# Mutations in a nanobody modelled against a Methylophaga LprI-like protein

The target is a lysozyme inhibitor LprI-like N-terminal domain-containing protein from Methylophaga. Its site is a helical surface that mixes hydrophobic patches with polar and charged side chains. Every structure and outcome described here is computed, not measured.

Target sequence: MKKIISFSLFVLFSPLAQAQSLCPMTNADAMQACLDGKLQSAIDEMVSDLTIIKQRHAENDALLKSLELSQQTWDAYRKTQCLNVYQTWQNNAQQQAVTASCAIELTRQRNQFLQDYYLK

Starting nanobody: EVQLVESGGGLVQPGGSLRLSCAASGFFDILYGAIGWVRRAPGKGEELVAYINVLRGKTWYADSVKGRFTISADISKNTAYLQMNSLRVEDTAVYYCARILITVGGDPKPYYWGQGTLVTVSS

Predicted starting complex, target first:
Amino acid sequence: MKKIISFSLFVLFSPLAQAQSLCPMTNADAMQACLDGKLQSAIDEMVSDLTIIKQRHAENDALLKSLELSQQTWDAYRKTQCLNVYQTWQNNAQQQAVTASCAIELTRQRNQFLQDYYLK
Amino acid sequence: EVQLVESGGGLVQPGGSLRLSCAASGFFDILYGAIGWVRRAPGKGEELVAYINVLRGKTWYADSVKGRFTISADISKNTAYLQMNSLRVEDTAVYYCARILITVGGDPKPYYWGQGTLVTVSS
Repeated sequence: MKKIISFSLFVLFSPLAQAQSLCPMTNADAMQACLDGKLQSAIDEMVSDLTIIKQRHAENDALLKSLELSQQTWDAYRKTQCLNVYQTWQNNAQQQAVTASCAIELTRQRNQFLQDYYLK
Repeated sequence: EVQLVESGGGLVQPGGSLRLSCAASGFFDILYGAIGWVRRAPGKGEELVAYINVLRGKTWYADSVKGRFTISADISKNTAYLQMNSLRVEDTAVYYCARILITVGGDPKPYYWGQGTLVTVSS
């Protein structure tokens, strides 16, 4: 638990460490192109899961309206939170990776919730 | 699902100006990735005109429009803009807002398209 563990603890809880784990490129342009793709894939998976959930509950209009509202509310939260991250990290070389990691992480967490509570 | 809605096209004389707008909606907002403009002139294929990646602070212009067109974005309105100045007859086309995929070592590739807005430049 000496010098190495202390350094590793900071890396383990960093959104930059998540970005580098997802997209281990050394070229910054390549890393950002990869992160854009990871975000698109996470959104596509979330949309696919929502489609399945809506099909399973197609005759429950009240549930479908409430699900749509909860999804819109979640999307507003994700957008504003990651915009706050973007603004907070202005003039930092890590701004781009950290902001992308914010959107990817929140979208993956939403996906996990949808899968756990609606698709099991 | 991404929805892109273009506006601002019309008839203009050579040397005139127009501003195109692209309102984006859905889960993938304009802060991420590249958004831009593709045009299709009569009898011609697609030409990528310009794109912006807001997060990276990067813009790109085709040589045919460089110095005359300016792309910008308003994150709070989730809207991209194309200011077109010094318009020429050869700029006559249907202009489509598009999401642009930029890959390492590959050419930029549009992968989502709006409905298009017609720009006609004629005397």

Numbering is sequential along each chain and follows no antibody scheme. Each variant is compared with the reference, the best design so far, which is initially the starting nanobody.

## Tyr32Ile

Tyr32 in the binder's CDR1 lies against target Leu39, Thr99 and Ala103. With isoleucine here, the variant is inferior by the score. No reliable pose emerges; the smaller side chain may fill this patch less well in the starting background.

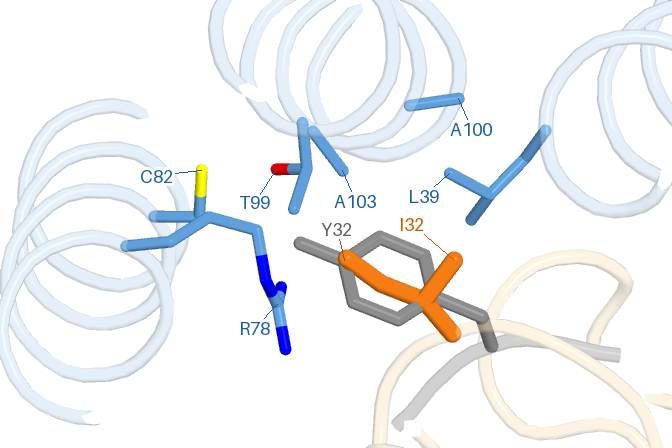
Tyr32Ile near target Leu39, Thr99 and Ala103, with the old side chain gray, the new one orange and target residues blue. Dashes in these pictures mark polar contacts in a single prediction; the text counts only contacts that most of the models share.

## Phe28Leu + Leu55Thr + Tyr111Arg + Tyr112Leu

Binder Phe28 meets target Leu39 and Ile43, and Leu55 meets target Tyr86, Gln96 and Thr99. Tyr111 grazes target Gln40, while Tyr112 has no persistent partner. The combination comes out far behind in the prediction and cannot be placed confidently. Lost hydrophobic surface is a plausible cause, though no mutation is isolated.

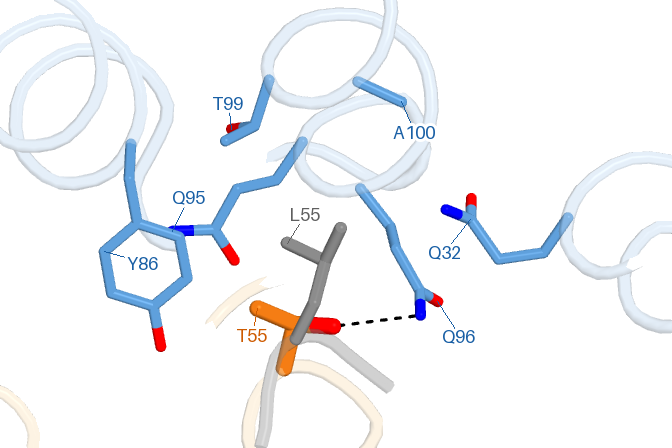
Leu55Thr beside target Tyr86, Gln96 and Thr99.

## Gly33Tyr + Leu55Gln + Arg56Phe + Tyr112His

Arg56 in CDR2 forms a salt bridge with target Asp29 and touches target Gln32 and Gln96. It changes along with Leu55, Tyr112 and Gly33, which brushes target Asp36. This set is expected to hurt greatly. The pose is unresolved, perhaps because CDR2 loses both a charge pair and a nonpolar contact.

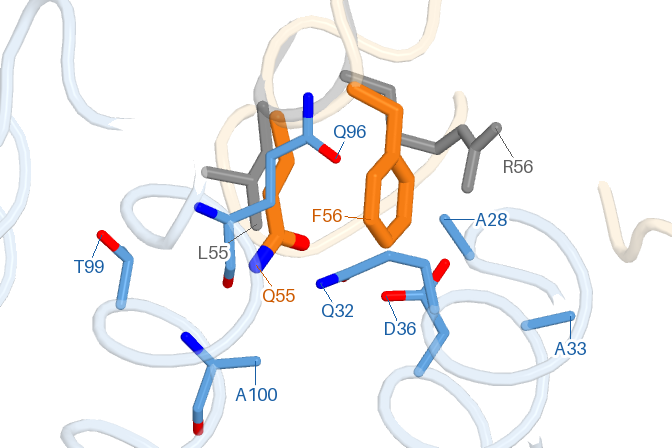
Leu55Gln and Arg56Phe, laid onto the reference pose, near target Gln32, Gln96 and Thr99.

## Phe28Met + Asp29Ser + Leu31Phe + Arg56Asp

The binder's own Asp29 pairs with target Arg78 and leans on target Lys79, while Leu31 touches target Tyr86. Mutating both, together with Phe28 and Arg56, leaves the variant behind in the prediction. Its placement is uncertain. Removing the salt bridges and bringing an acid toward target Asp29 could each contribute.

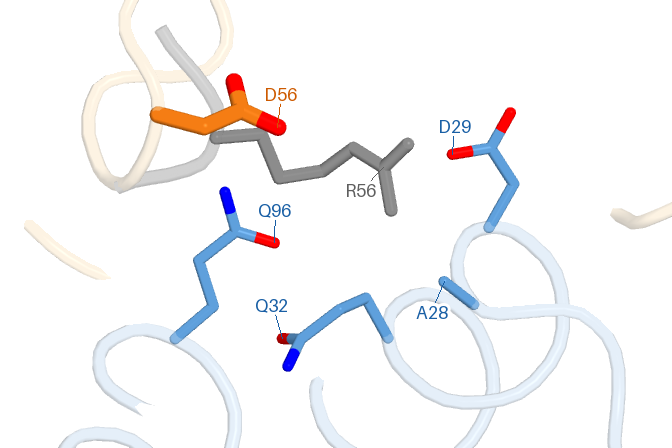
Arg56Asp, laid onto the reference pose, near target Asp29, Gln32 and Gln96.

## Tyr32Ala + Asn53Gln

Binder Tyr32 covers the patch around target Leu39, and Asn53 just reaches target Asp36. The double mutant is far inferior by the score and lacks a dependable pose. Alanine probably leaves the patch uncovered, although the longer glutamine may also interfere.

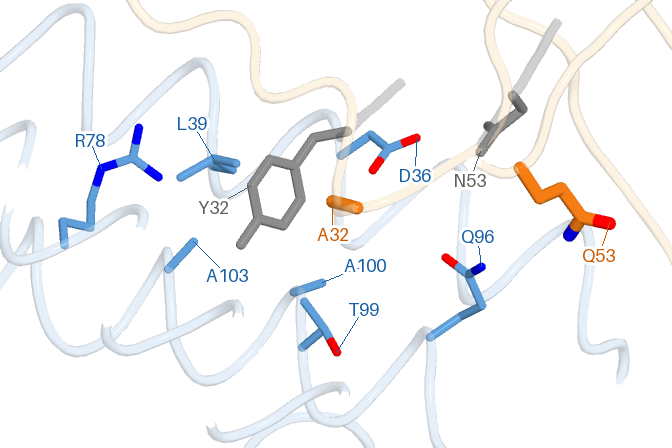
Tyr32Ala and Asn53Gln near target Asp36, Leu39 and Thr99.

## Phe28Ile

Binder Phe28 rests on target Leu39 and Ile43. Isoleucine comes out ahead in the prediction, and this variant becomes the reference. Ile28 has no lasting target contact, and neighboring Phe27 loses its packing with target Asp75 and its backbone hydrogen bond to target Arg78. These losses do not explain the gain; a β-branched residue might suit the loop's shape.

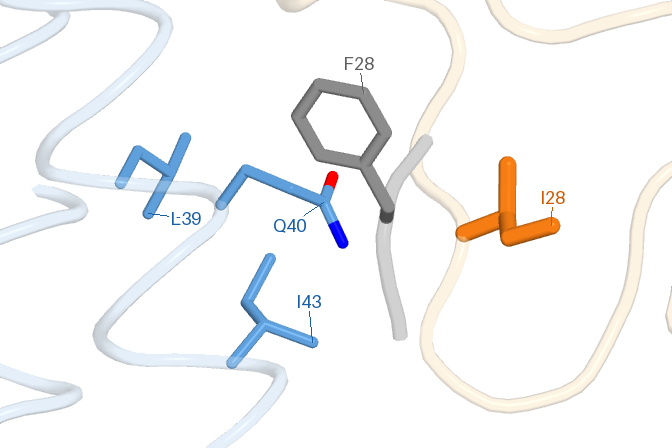
Phe28Ile beside target Leu39, Gln40 and Ile43.

## Gly33Arg + Tyr111His

In the new reference, binder Gly33 skims target Asp36 and Tyr111 hydrogen-bonds to target Gln40. Together the mutations are expected to hurt. Binder Arg33 and Arg99 now bond to Gln40, while His111 disengages. CDR1 gains contacts with target Thr99, but Phe27 leaves target Gln71, and Arg56 loses its salt bridge to target Asp29 and its contact with target Gln96. The added bulk at position 33 may displace the loops.

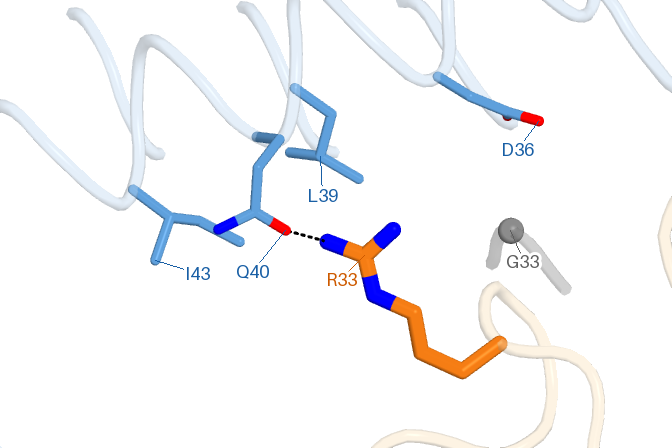
Gly33Arg near target Asp36, Leu39 and Gln40.

## Asn53Ser + Thr103Gly

Binder Asn53 now hydrogen-bonds to target Asp36, whereas Thr103 in CDR3 has no regular partner. The variant is superior by the score, so both mutations join Phe28Ile in the reference. Ser53 gives up the bond, and Gly103 lightly touches target Ala33. Binder Arg56 also meets Ala33, losing its salt bridge to target Asp29 and its packing with target Gln96. Smaller side chains may let the loops resettle, but neither mutation can be credited alone.

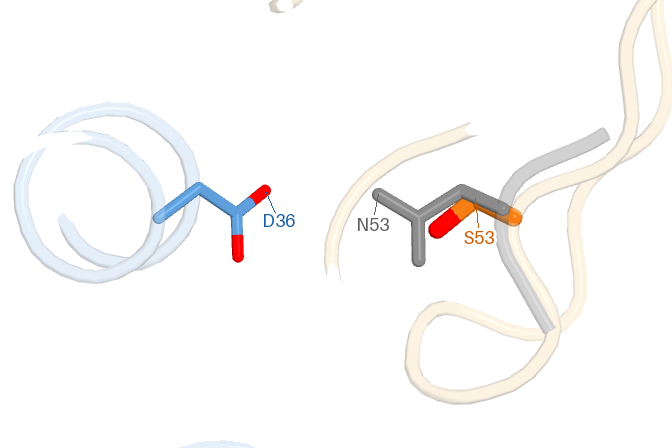
Asn53Ser beside target Asp36.

## Gly26Asn + Phe27Leu

Binder Gly26 lies at the edge of target Asp75, and Phe27 sits against target Met46, Val47, Gln71 and Asp75. The prediction puts this pair far behind. No trustworthy pose results. Leucine may cover the patch less fully than a ring, or the loop may need glycine's flexibility.

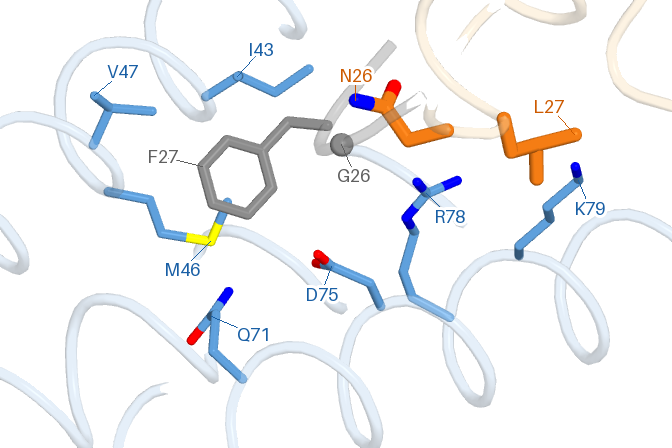
Gly26Asn and Phe27Leu, laid onto the reference pose, near target Met46, Val47 and Asp75.

## Tyr111Thr

Binder Tyr111 both lies against target Gln40 and hydrogen-bonds to it. Threonine is about level by the score and is not kept. Thr111 loses touch with the target, but Tyr112 bonds to target Gln40 and Asp44, and Phe27 reaches target Ile43. These contacts plausibly compensate.

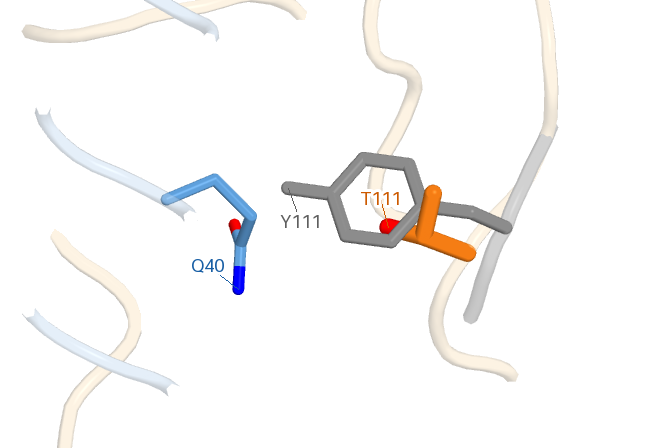
Tyr111Thr beside target Gln40.

## Gly26Arg

Binder Gly26 makes only glancing contact with target Asp75. Arginine here comes out behind in the prediction. It nevertheless forms salt bridges with target Glu68 and Asp75 and touches target Gln72, while binder Arg99 bonds to target Gln40. Repulsion from nearby target Lys54, or lost backbone freedom, may outweigh these additions.

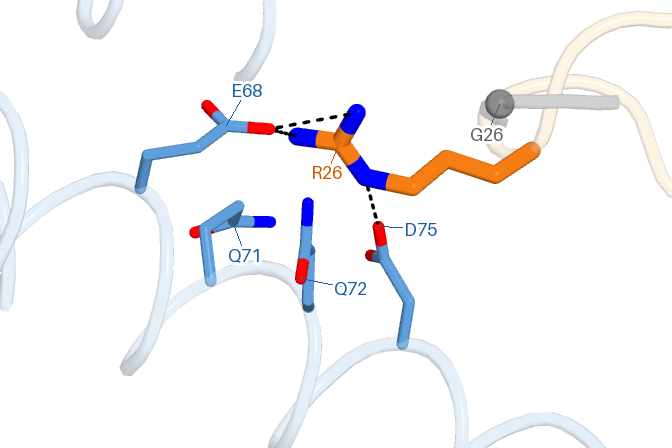
Gly26Arg near target Glu68, Gln72 and Asp75.

## Asp29Trp + Tyr32Thr + Arg56His + Val104Tyr

Binder Asp29 pairs with target Arg78, and Arg56 now pairs with target Asp36. Tyr32 covers the target's Leu39 patch, and Val104 touches target Ala30. Replacing all four is expected to hurt severely. The complex is poorly defined, possibly because both salt bridges are removed, though the individual effects cannot be separated.

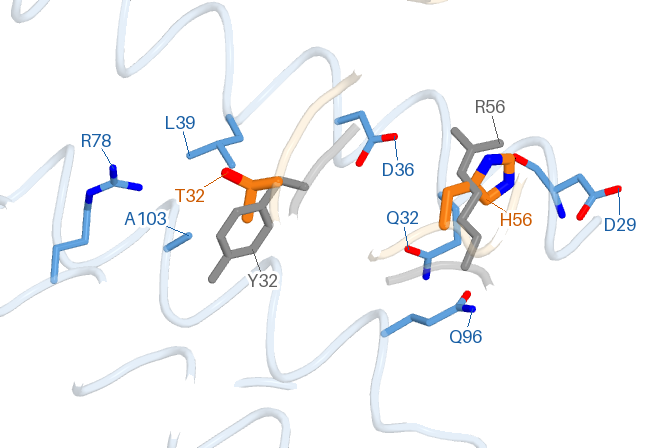
Arg56His and Tyr32Thr near target Gln32, Asp36, Leu39 and Ala103.

## Tyr111Phe

Binder Tyr111 offers target Gln40 a ring and a hydrogen bond; phenylalanine lacks its hydroxyl. The prediction is roughly unchanged, and the reference keeps tyrosine. Phe111 still lies against Gln40, which suggests that the bond is dispensable.

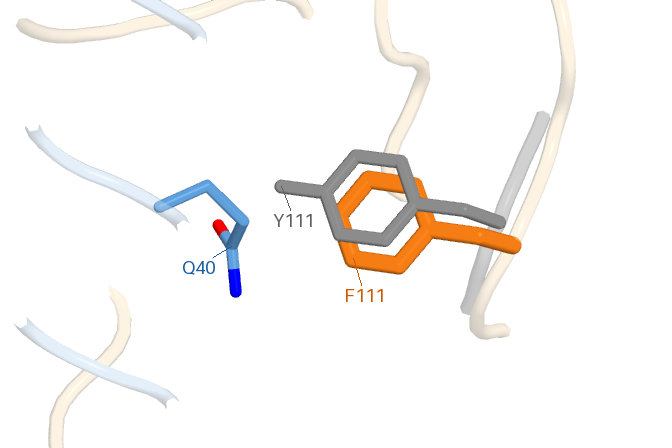
Tyr111Phe beside target Gln40.

## Arg56Leu

Binder Arg56 runs along target Gln32 and Ala33 and forms a salt bridge with target Asp36. Leucine is far inferior by the score. It yields no convincing pose, probably because a short nonpolar side chain cannot satisfy this acidic surface.

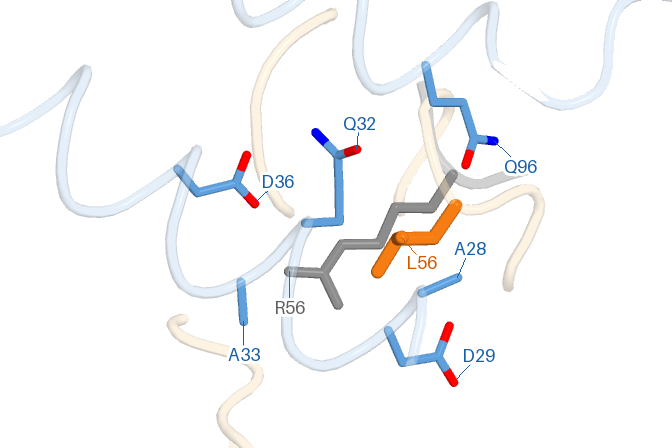
Arg56Leu near target Gln32, Ala33 and Asp36.

## Arg56Lys

The same arginine, paired with target Asp36, is exchanged for another positive residue. This variant comes out far behind in the prediction. Lys56 retains only target Gln32, and binder Val104 leaves target Ala30, although Tyr32 gains a hydrogen bond to the backbone of target Thr99. Charge alone seems insufficient: arginine's reach and flat guanidinium group probably matter.

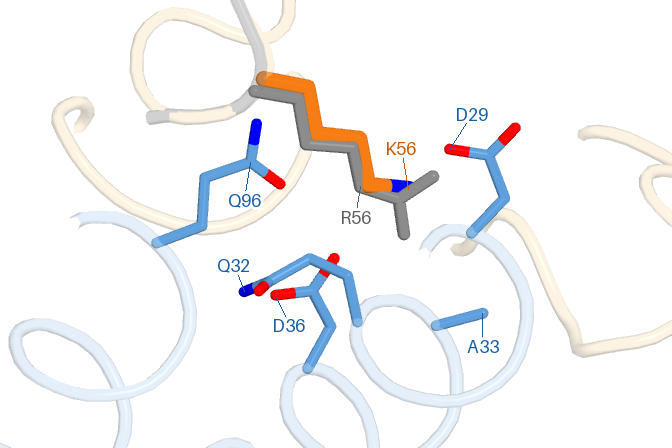
Arg56Lys near target Gln32, Ala33 and Asp36.

## Tyr32Ile + Arg99Lys + Ile100Leu + Pro110Tyr

Binder Tyr32 contacts target Leu39, Thr99 and Ala103, while the three CDR3 residues make no consistent target contact. The combination is superior by the score and becomes the reference. Ile32 keeps Leu39 and Thr99, and the CDR3 replacements still have no stable partners.

Elsewhere, binder Glu1 gains a backbone hydrogen bond to target Glu68. Phe27 gains one to target Asp75 and trades target Gln71 for Ile43. Arg56 leaves target Ala33, and Tyr111 loses its bond to target Gln40. Because Tyr32Ile alone falls behind in the starting design, its effect probably depends on the accompanying or earlier mutations.

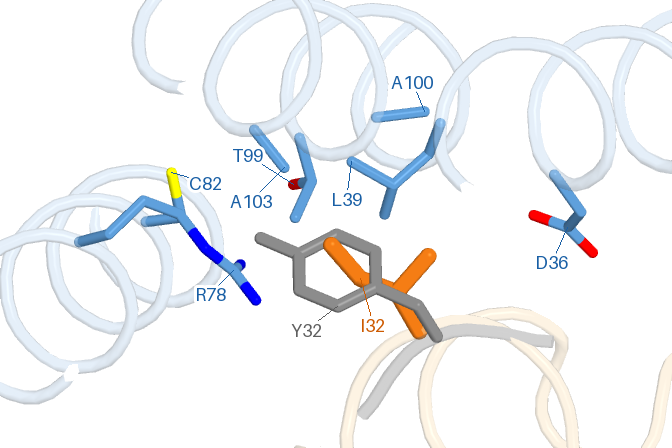
Tyr32Ile near target Leu39, Thr99 and Ala103.

## Phe28Ile + Tyr32Ile + Asn53Ser + Arg99Lys + Ile100Leu + Thr103Gly + Pro110Tyr

The best design overall carries these seven mutations. It comes out far ahead of the start in the prediction, with a confidently modelled interface.

Final nanobody: EVQLVESGGGLVQPGGSLRLSCAASGFIDILIGAIGWVRRAPGKGEELVAYISVLRGKTWYADSVKGRFTISADISKNTAYLQMNSLRVEDTAVYYCAKLLIGVGGDPKYYYWGQGTLVTVSS

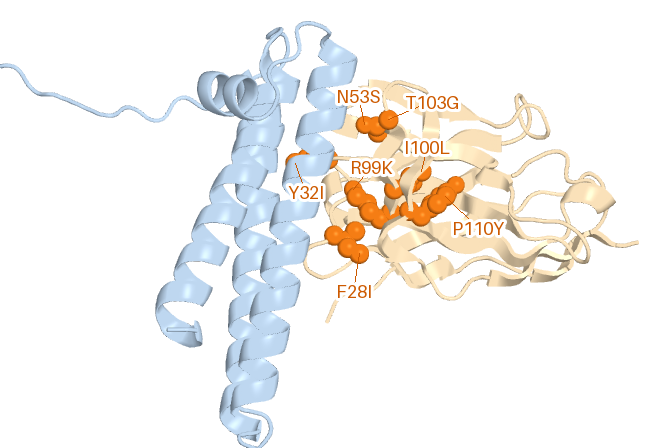
The final complex, with the target pale blue, the binder pale orange and side chains that differ from the start as orange spheres.

## What the predictions favor

The predictions favor hydrophobic side chains spread across the target helices. Binder Phe27 covers target Ile43, Met46 and Val47; Leu31 meets target Leu83 and Tyr86; Ile32 meets target Leu39 and Thr99; and Leu55 lies on target Tyr86, Gln96 and Thr99. Binder Asp29 supplies an acid for target Arg78. Positions 27, 29, 31 and 55 change only in combinations, so their individual needs are inferred.

Arginine is strongly favored over lysine or leucine at binder position 56, although only its contact with target Gln32 persists in the final model. CDR3 adds Val104 on target Ala30, with Leu101, Tyr111 and Tyr112 around target Gln40. Position 111 tolerates phenylalanine or threonine, and position 28 favors isoleucine over phenylalanine despite its lack of steady contact.

The predictions argue against replacing binder Gly26 or Arg56 and, less directly, against bulk at position 33, alanine or threonine at 32, and polar residues at 55. Extra salt bridges do not by themselves improve predicted binding, and a mutation is best judged in the background that will carry it.